The binder covered a largely helical surface of a Pseudomonas histidine kinase, where a helix near the start of the target sequence lay alongside helical segments from further down the chain, with loops at the rim. The binder itself was a 78-residue minibinder of three helices.

Target sequence, possibly a single domain of the kinase: MLNGNEWQQLHAEFLSDTQTLMCRADECLSHLELISDDRDAMECLLTTLQHIAGEADTHGVETVSGFARQLRYLLYFAHAAGQLQPKALHTLKCCFELMAWQLELIDPQTGSLALDDCEQRDLLDAFACQCGAGTRAHNVAVNPGWTVSGGKYDGLAPERADHREAP

Starting binder sequence: SPEEREERFFEELTARLHEELIEILEMYGRGDPGWSERLREVLEEHRREIAGYSSELAREHRAALDRLDRLRRKLASR

Computed backbone of the complex, before any changes:
């Protein structure tokens, strides 16, 4: 029998899986607070964001999937450039806090999120600025190598269905 | 039937929780320090209302309340 929380009941695995992924992210963030260039924690966090984006995309929660994907994009370049500065790490933690709210506020009947994206956009802009990337720096944003390796053959930049991020 | 009544009860309760959460997030976003106490009150009320139920619906609702309480404690400790 269908009821007002049908989406939540049909997507219970999604909610459980994303909660596990959020806990993993919290652990990675705690490690980064102690060791700002902890490469394993950064790689785990990148992978965790990819999984969150994939789960949200599969279940039609575009706001969360887009947020996770954009955050992963910025974090990937911050990781390649070295360690996160304390201010950038703080903003990154705020991003995950907002994402935790978004996950709990998904409409149980429709699976939609009735929040505007202003706060999300502000946090991403702040994080990009603090990582020294600027607004999608021209040289970085137009690198054909990432585009060629993305999608069906790009496991690093945009999230693609069923492509394993393996390692 | 009793089963249909229970299903409607949890449907209405979930819809109410959603409305209450939207209010609380608005408080949170504008920096109203009362957001944490308001959420705690909401969670306590919901726990009291479902205390007599042991169904799958009740377990799912209780799990949502527990997640929200963990989120509340995490954010309030900042």
């Amino acid at each position: 029998m269908l009821n007002g929380n049908e989406w939540q009941q049909l997507h219970a695995e999604f909610l459980s899986d994303t909660q596990t992924l959020m806990c993993r992210a919290d652990e990675c963030l705690s490690h980064l607070e102690l060791i700002s260039d902890d490469r394993d924690a950064m790689e785990c966090l990148l992978t965790t964001l990819q999984h969150i984006a994939g789960e949200a995309d599969t279940h039609g929660v575009e706001t969360v999937s887009g947020f996770a994907r954009q955050l992963r994009y910025l974090l990937y370049f911050a990781h390649a450039a070295g360690q996160l500065q304390p201010k950038a790490l703080h903003t990154l933690k705020c991003c995950f806090e907002l994402m935790a709210w978004q996950l709990e506020l998904i409409d149980p009947q429709t699976g939609s999120l009735a929040l505007d994206d202003c706060e999300q956009r502000d946090l991403l802009d702040a994080f990009a600025c603090q990582c020294g990337a600027g607004t999608r720096a021209h040289n970085v944003a137009v690198n054909p190598g990432w585009t060629v390796s993305g999608g069906k053959y790009d496991g690093l930049a945009p999230e693609r269905a069923d492509h394993r991020e393996a390692p | 039937s009793p089963e249909e009544r229970e299903e409607r009860f949890f449907e209405e309760l979930t819809a109410r929780l959603h409305e209450e959460l939207i209010e609380i997030l608005e408080m949170y976003g504008r920096g109203d320090p009362g957001w944490s106490e308001r959420l705690r009150e909401v969670l306590e009320e919901h726990r009291r209302e479902i205390a007599g139920y042991s169904s799958e619906l009740a377990r799912e609702h209780r799990a949502a309340l527990d997640r929200l309480d963990r989120l509340r404690r995490k954010l309030a400790s900042r």

All structures and changes in binding described here were computed, and none was measured. Each variant was built on, and compared with, the best design so far, called the template.

Y28L, in helix 1 of the binder, reduced predicted binding. Neither the starting design nor this variant could be placed reliably on the target, so no contact could explain the difference. The starting design remained the template.

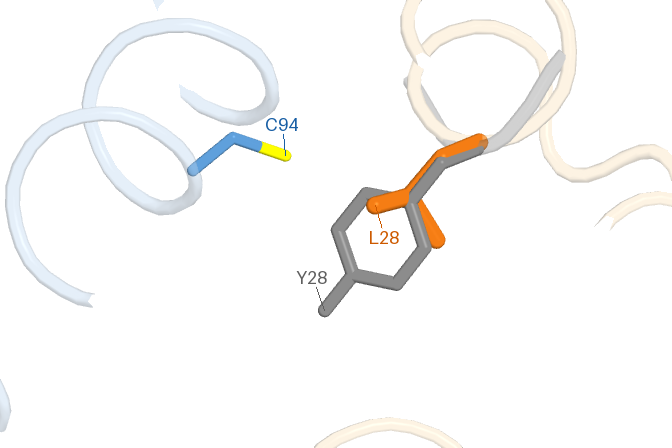
Y28L near target Cys94, with the earlier binder superimposed on the new pose, the old side chain in gray, the new one in orange and the target in blue. Each close-up shows one of several predicted models, with close polar atoms joined by dashes; only those that persist from model to model count as bonds in the text.

With R70Y, in helix 3, predicted binding was stronger. The binder now settled into a defined pose, in which its Tyr70 lay against target Cys23 and hydrogen-bonded to target Asp26. Tyrosine plausibly suited this spot because it offers a flat ring to a nonpolar cysteine and a hydroxyl to the acid one turn away. R70Y was carried forward.

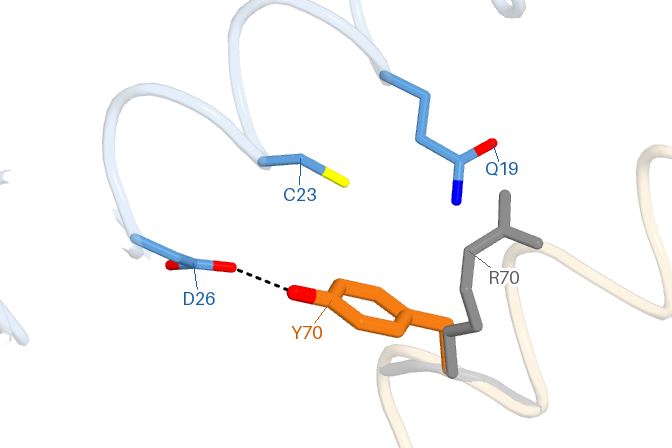
R70Y with target Gln19, Cys23 and Asp26, the earlier binder overlaid on the new pose.

E26F/Y70V underperformed in silico by a wide margin, and the pose became uncertain again. Binder Glu26 had made no consistent contact with the target, whereas Tyr70 had engaged target Cys23 and Asp26. A short valine with no hydroxyl could hardly do the same, which made Y70V the likelier cause, although the paired replacements left that unproven.

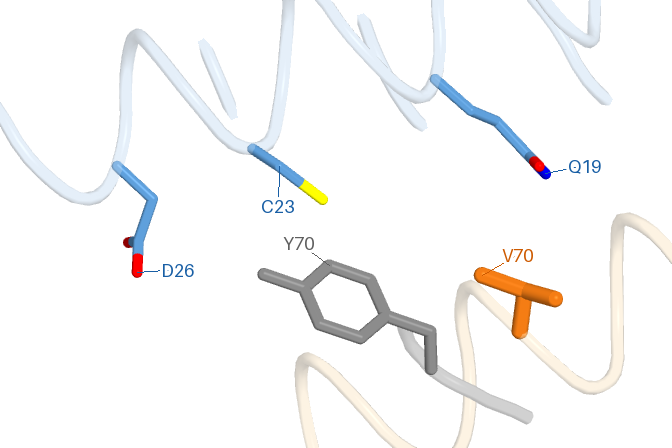
The Y70V replacement beside target Gln19, Cys23 and Asp26.

L25Y/Y28L left predicted binding essentially unchanged. In the template, binder Leu25 had rested on target Trp101, Leu105, Leu115 and Trp146, while binder Tyr28 had touched Trp101 and hydrogen-bonded to target Glu97. The variant docked differently, with its Tyr25 against target Tyr76 and Ala80 and its Leu28 against target Phe77 and Ala80. It therefore said little about either replacement at the original site, and it was not adopted.

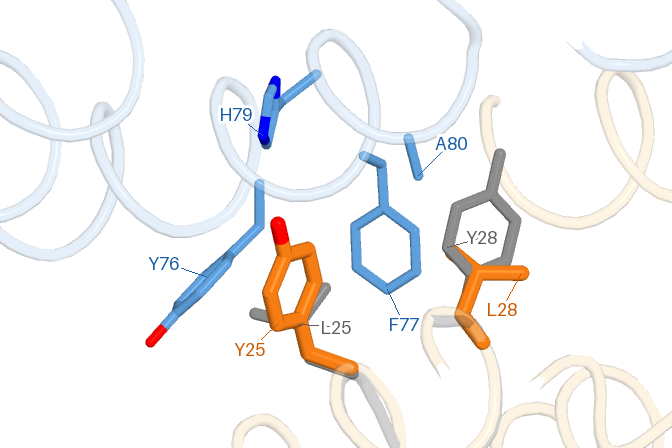
L25Y/Y28L with target Tyr76, Phe77, His79 and Ala80, the earlier binder superimposed on the new pose.

The modelled interface improved greatly with G29R. Gly29, in binder helix 1, had only grazed target Pro144, but the arginine reached target Glu119 and formed a salt bridge. The gain most likely came from placing a long, positively charged side chain within reach of that acid. G29R joined R70Y in the template.

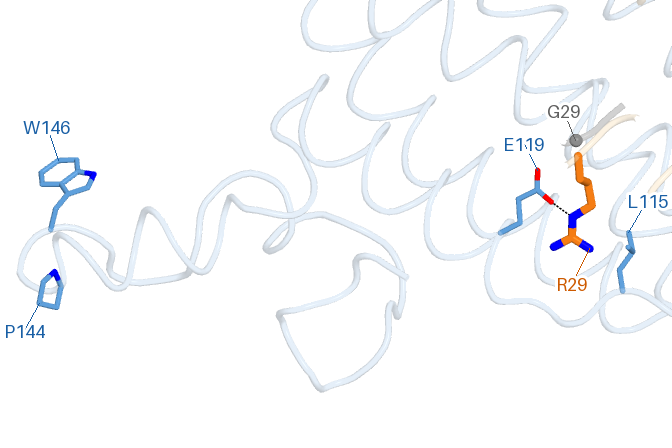
G29R among target Leu115, Glu119, Pro144 and Trp146.

L71H, in helix 3, made predicted binding much weaker. Like the leucine, binder His71 sat against target Ala100 and Trp101, and it added a hydrogen bond to target Glu97. Elsewhere, binder Arg29, Leu39 and Arg78 gained contacts with target Asp116, Trp101 and Cys94, respectively. However, binder Leu25 and Tyr28 both came away from Trp101, and Tyr28 lost its own hydrogen bond to Glu97. The rigid imidazole may have competed with helix 1 for these partners, at a cost the new contacts did not repay. The variant was set aside.

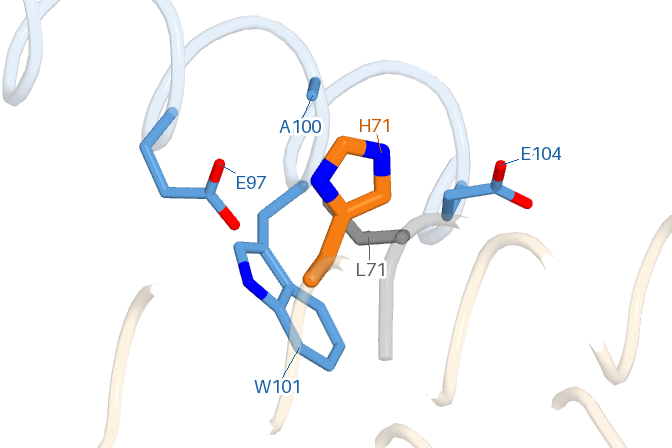
L71H with target Glu97, Ala100, Trp101 and Glu104.

E60L/L71Q outperformed the template in silico. In helix 3, Glu60 had only brushed target Gln9 and Ala12, whereas Leu60 packed against target Gln8 and Gln9. Binder Gln71 kept the contact with target Trp101, gave up that with Ala100, and hydrogen-bonded to the backbone of target Glu97. Binder Glu11 and Leu57 also reached target Gly4 and Asn5, respectively, and binder His18 exchanged its contact with target Asp107 for a hydrogen bond to the backbone of target Glu104. Binder Leu25 lost touch with target Leu105 and Leu115.

Leucine may have fitted the methylene groups of the target glutamines better than an acid did, and a flexible glutamine at 71 may have been easier to accommodate than histidine. The two contributions could not be separated, and both replacements were kept.

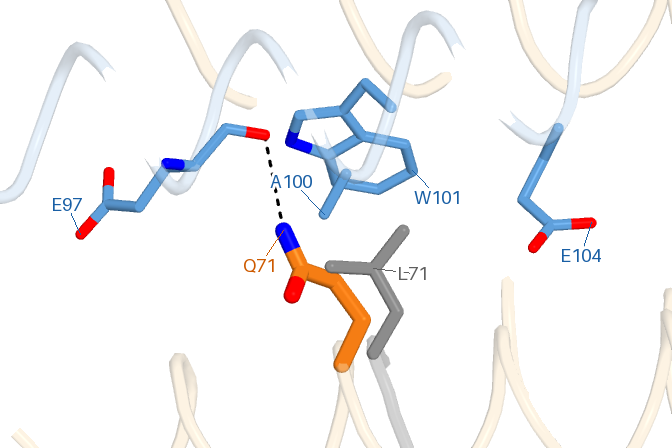
The L71Q replacement beside target Glu97, Ala100, Trp101 and Glu104.

Predicted binding was reduced by E7R, near the beginning of helix 1. Binder Glu7 had lain against target Asn3, while the arginine only skimmed target Asn5. Binder Glu11, Leu57 and Leu60 lost their respective contacts with target Gly4, Asn5 and Gln8, although binder Leu25 regained target Leu115. The longer, oppositely charged side chain seemed to loosen this end of the interface, and Glu7 stayed.

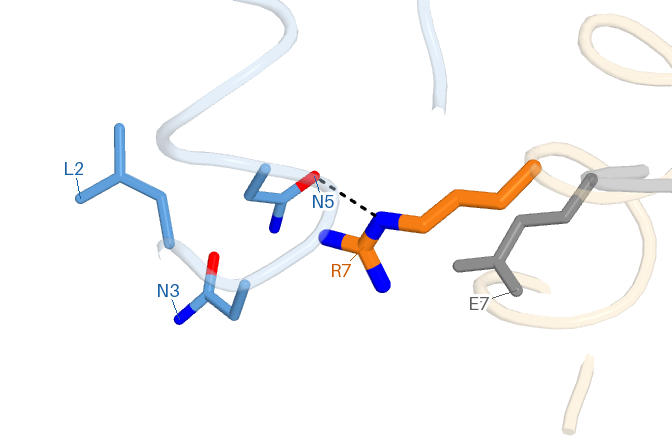
E7R near target Leu2, Asn3 and Asn5.

L25Y, this time on its own, improved predicted binding. Binder Leu25 had been touching only target Trp101. The tyrosine spanned Trp101 and target Leu105 and hydrogen-bonded to target Glu119, the partner of binder Arg29. Along helix 1, Glu11, Thr14 and His18 gained packing against target Asn3, Asn5 and Pro108, respectively. In exchange, His18 lost its backbone hydrogen bond, and binder Leu21 and Leu57 left target Leu105 and Asn5. As at position 70, tyrosine appeared to suit a nonpolar patch with an acid at its edge. L25Y entered the template.

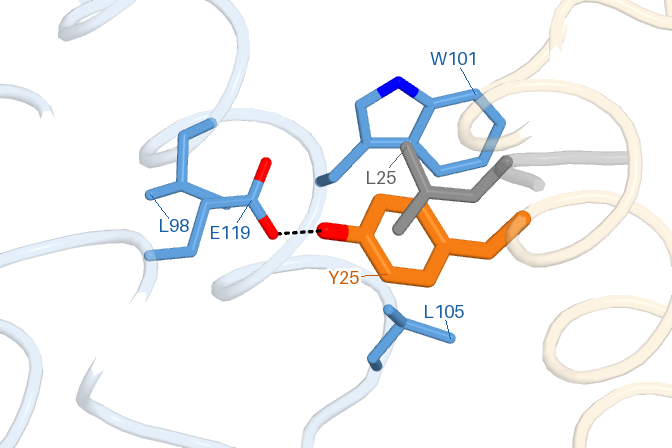
L25Y among target Leu98, Trp101, Leu105 and Glu119.

With Y25F, the modelled interface deteriorated. Binder Phe25 still lay on target Trp101 and Leu105 and also reached Leu98 and Leu115, but it could not hydrogen-bond to Glu119. Binder Glu11 and Thr14 also lost their packing on the target's N-terminal loop. Since the two side chains differ only by a hydroxyl, that group was probably worth more than the extra nonpolar contact. Tyr25 was retained.

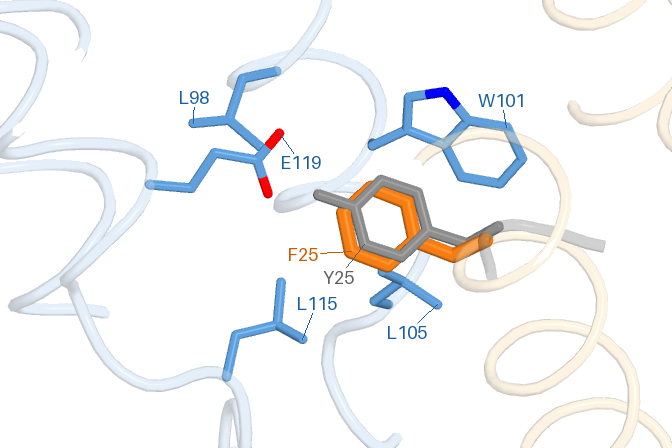
Y25F with target Leu98, Trp101, Leu105, Leu115 and Glu119.

R78Q made no appreciable difference to predicted binding. Arg78, at the binder's C-terminus, had packed against target Glu97 and formed a salt bridge with it, whereas the glutamine scarcely reached it. An ion pair at a mobile, solvated chain end may contribute little. The template kept its arginine.

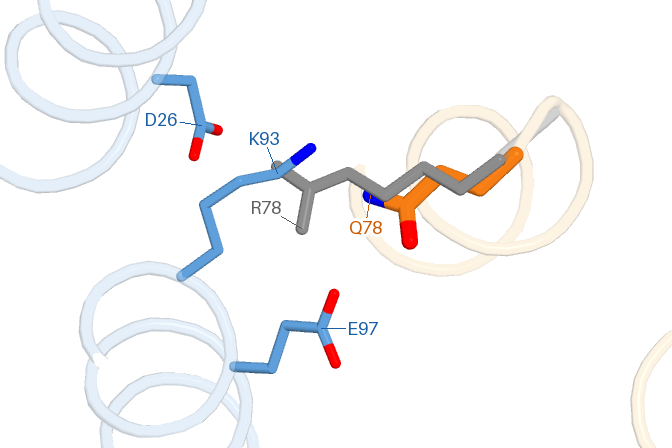
R78Q near target Asp26, Lys93 and Glu97.

Predicted binding was weaker for T14S/Y28N, both in helix 1. Binder Thr14 had hydrogen-bonded to target Asn5 and nestled against it and Pro108, but serine made only glancing contact with target Pro108 and Gln109. Binder Asn28 still touched target Trp101 and now hydrogen-bonded to it, but lacked the tyrosine's bond to Glu97. Binder Glu11 also came off target Asn3 and Gly4, and binder Leu57 off target Gln9. Either of the smaller side chains could have been responsible, and neither was kept.

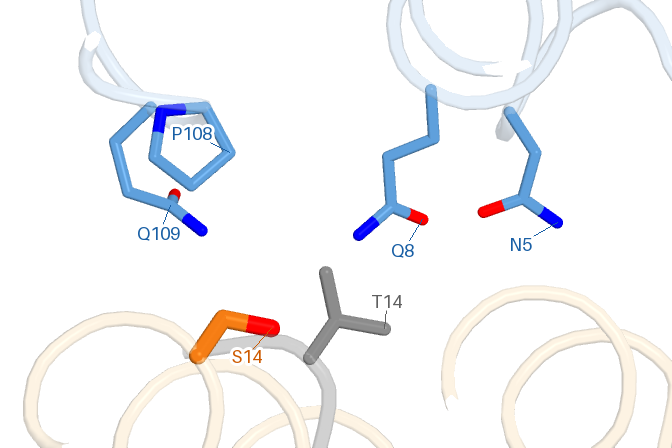
The T14S replacement beside target Asn5, Gln8, Pro108 and Gln109.

I22Y performed about as well as the template in silico. Ile22, in binder helix 1, had hardly met target Leu105, while the tyrosine packed against target Leu105 and Leu115 and hydrogen-bonded to the backbone at Leu105 and Ala114. The contacts did not explain why this brought no benefit. Ile22 remained.

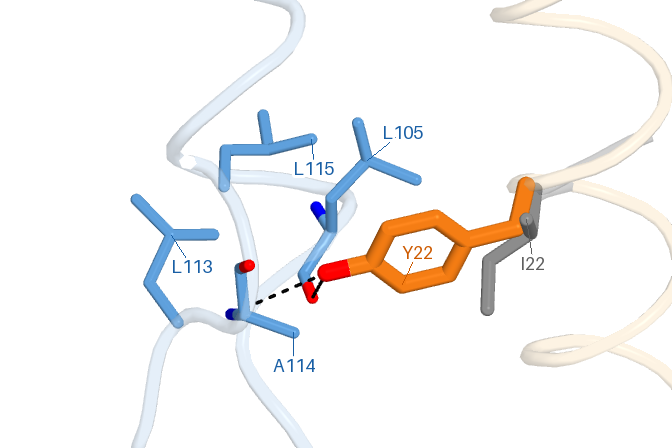
I22Y with target Leu105, Leu113, Ala114 and Leu115.

After E49A, in helix 2, predicted binding was practically unchanged. Neither glutamate nor alanine made lasting contact with the target, as expected for a position outside the interface. The replacement was not taken up.

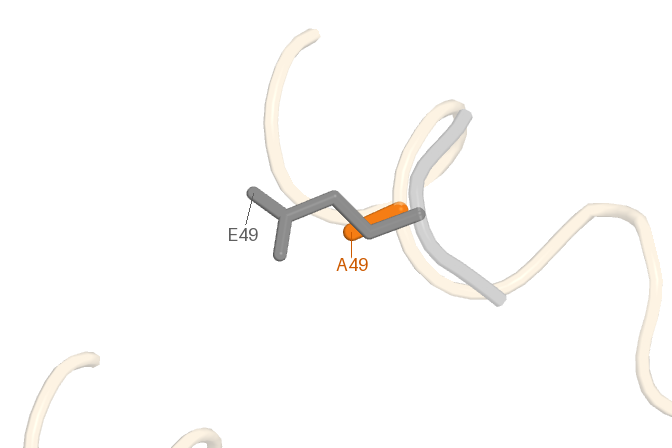
E49A, with no target residue near enough to be drawn.

E11R left the modelled interface about as favorable as before. Binder Glu11 had touched target Asn3 and Gly4; the arginine kept only Gly4, while binder Leu57 picked up target Leu2. This helix 1 position apparently tolerated either charge, perhaps because its contact involved no ion pair. The template stayed as it was.

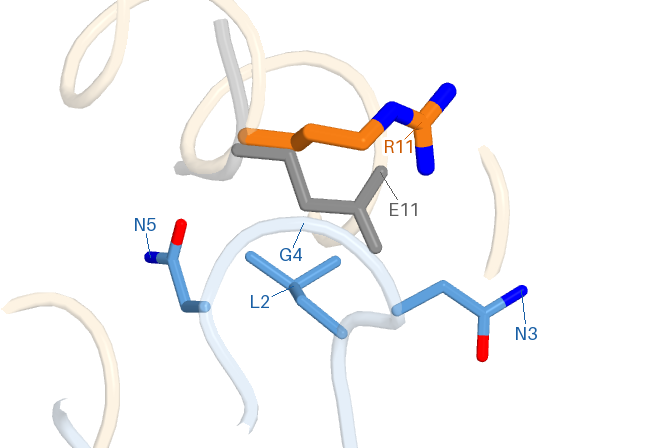
E11R beside target Leu2, Asn3, Gly4 and Asn5.

The best design overall carried L25Y/G29R/E60L/R70Y/L71Q. Its predicted binding was far stronger than that of the starting design, and its interface was modelled with confidence.

Final binder sequence: SPEEREERFFEELTARLHEELIEIYEMYRRGDPGWSERLREVLEEHRREIAGYSSELARLHRAALDRLDYQRRKLASR

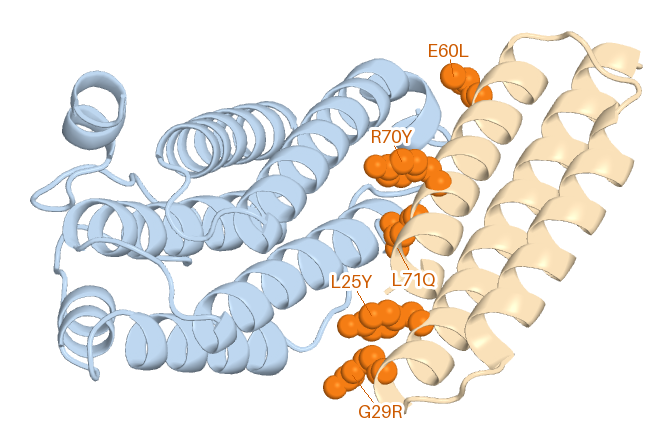
The whole final complex, with the target in pale blue, the binder in pale orange and the side chains that differ from the start as orange spheres.

For this target, the predictions favored a binder that covered nonpolar surface while reaching the acids around it. On binder helix 1, that meant tyrosines at 25 and 28, lying on target Trp101 and hydrogen-bonding to target Glu119 and Glu97, respectively, with an arginine at 29 paired with Glu119. On helix 3, it meant a tyrosine at 70 against target Cys23 and Asp26. Leucine at 60, on target Gln9, and glutamine at 71, which ended up against target Ala100, were supported only as a pair. Binder Thr14 engaged target Asn5 and Pro108, and binder Arg67 and Lys74 formed salt bridges with target Glu104 and Asp26, though none of these was varied alone.

The predictions disfavored histidine at binder position 71, arginine at 7 and removal of the hydroxyl at 25. Smaller side chains at 14, 28 and 70 also looked best avoided, although that evidence came from paired replacements or uncertain poses. Positions 11, 22, 49 and 78 tolerated the replacements tried, and added contacts alone were no guarantee of stronger predicted binding.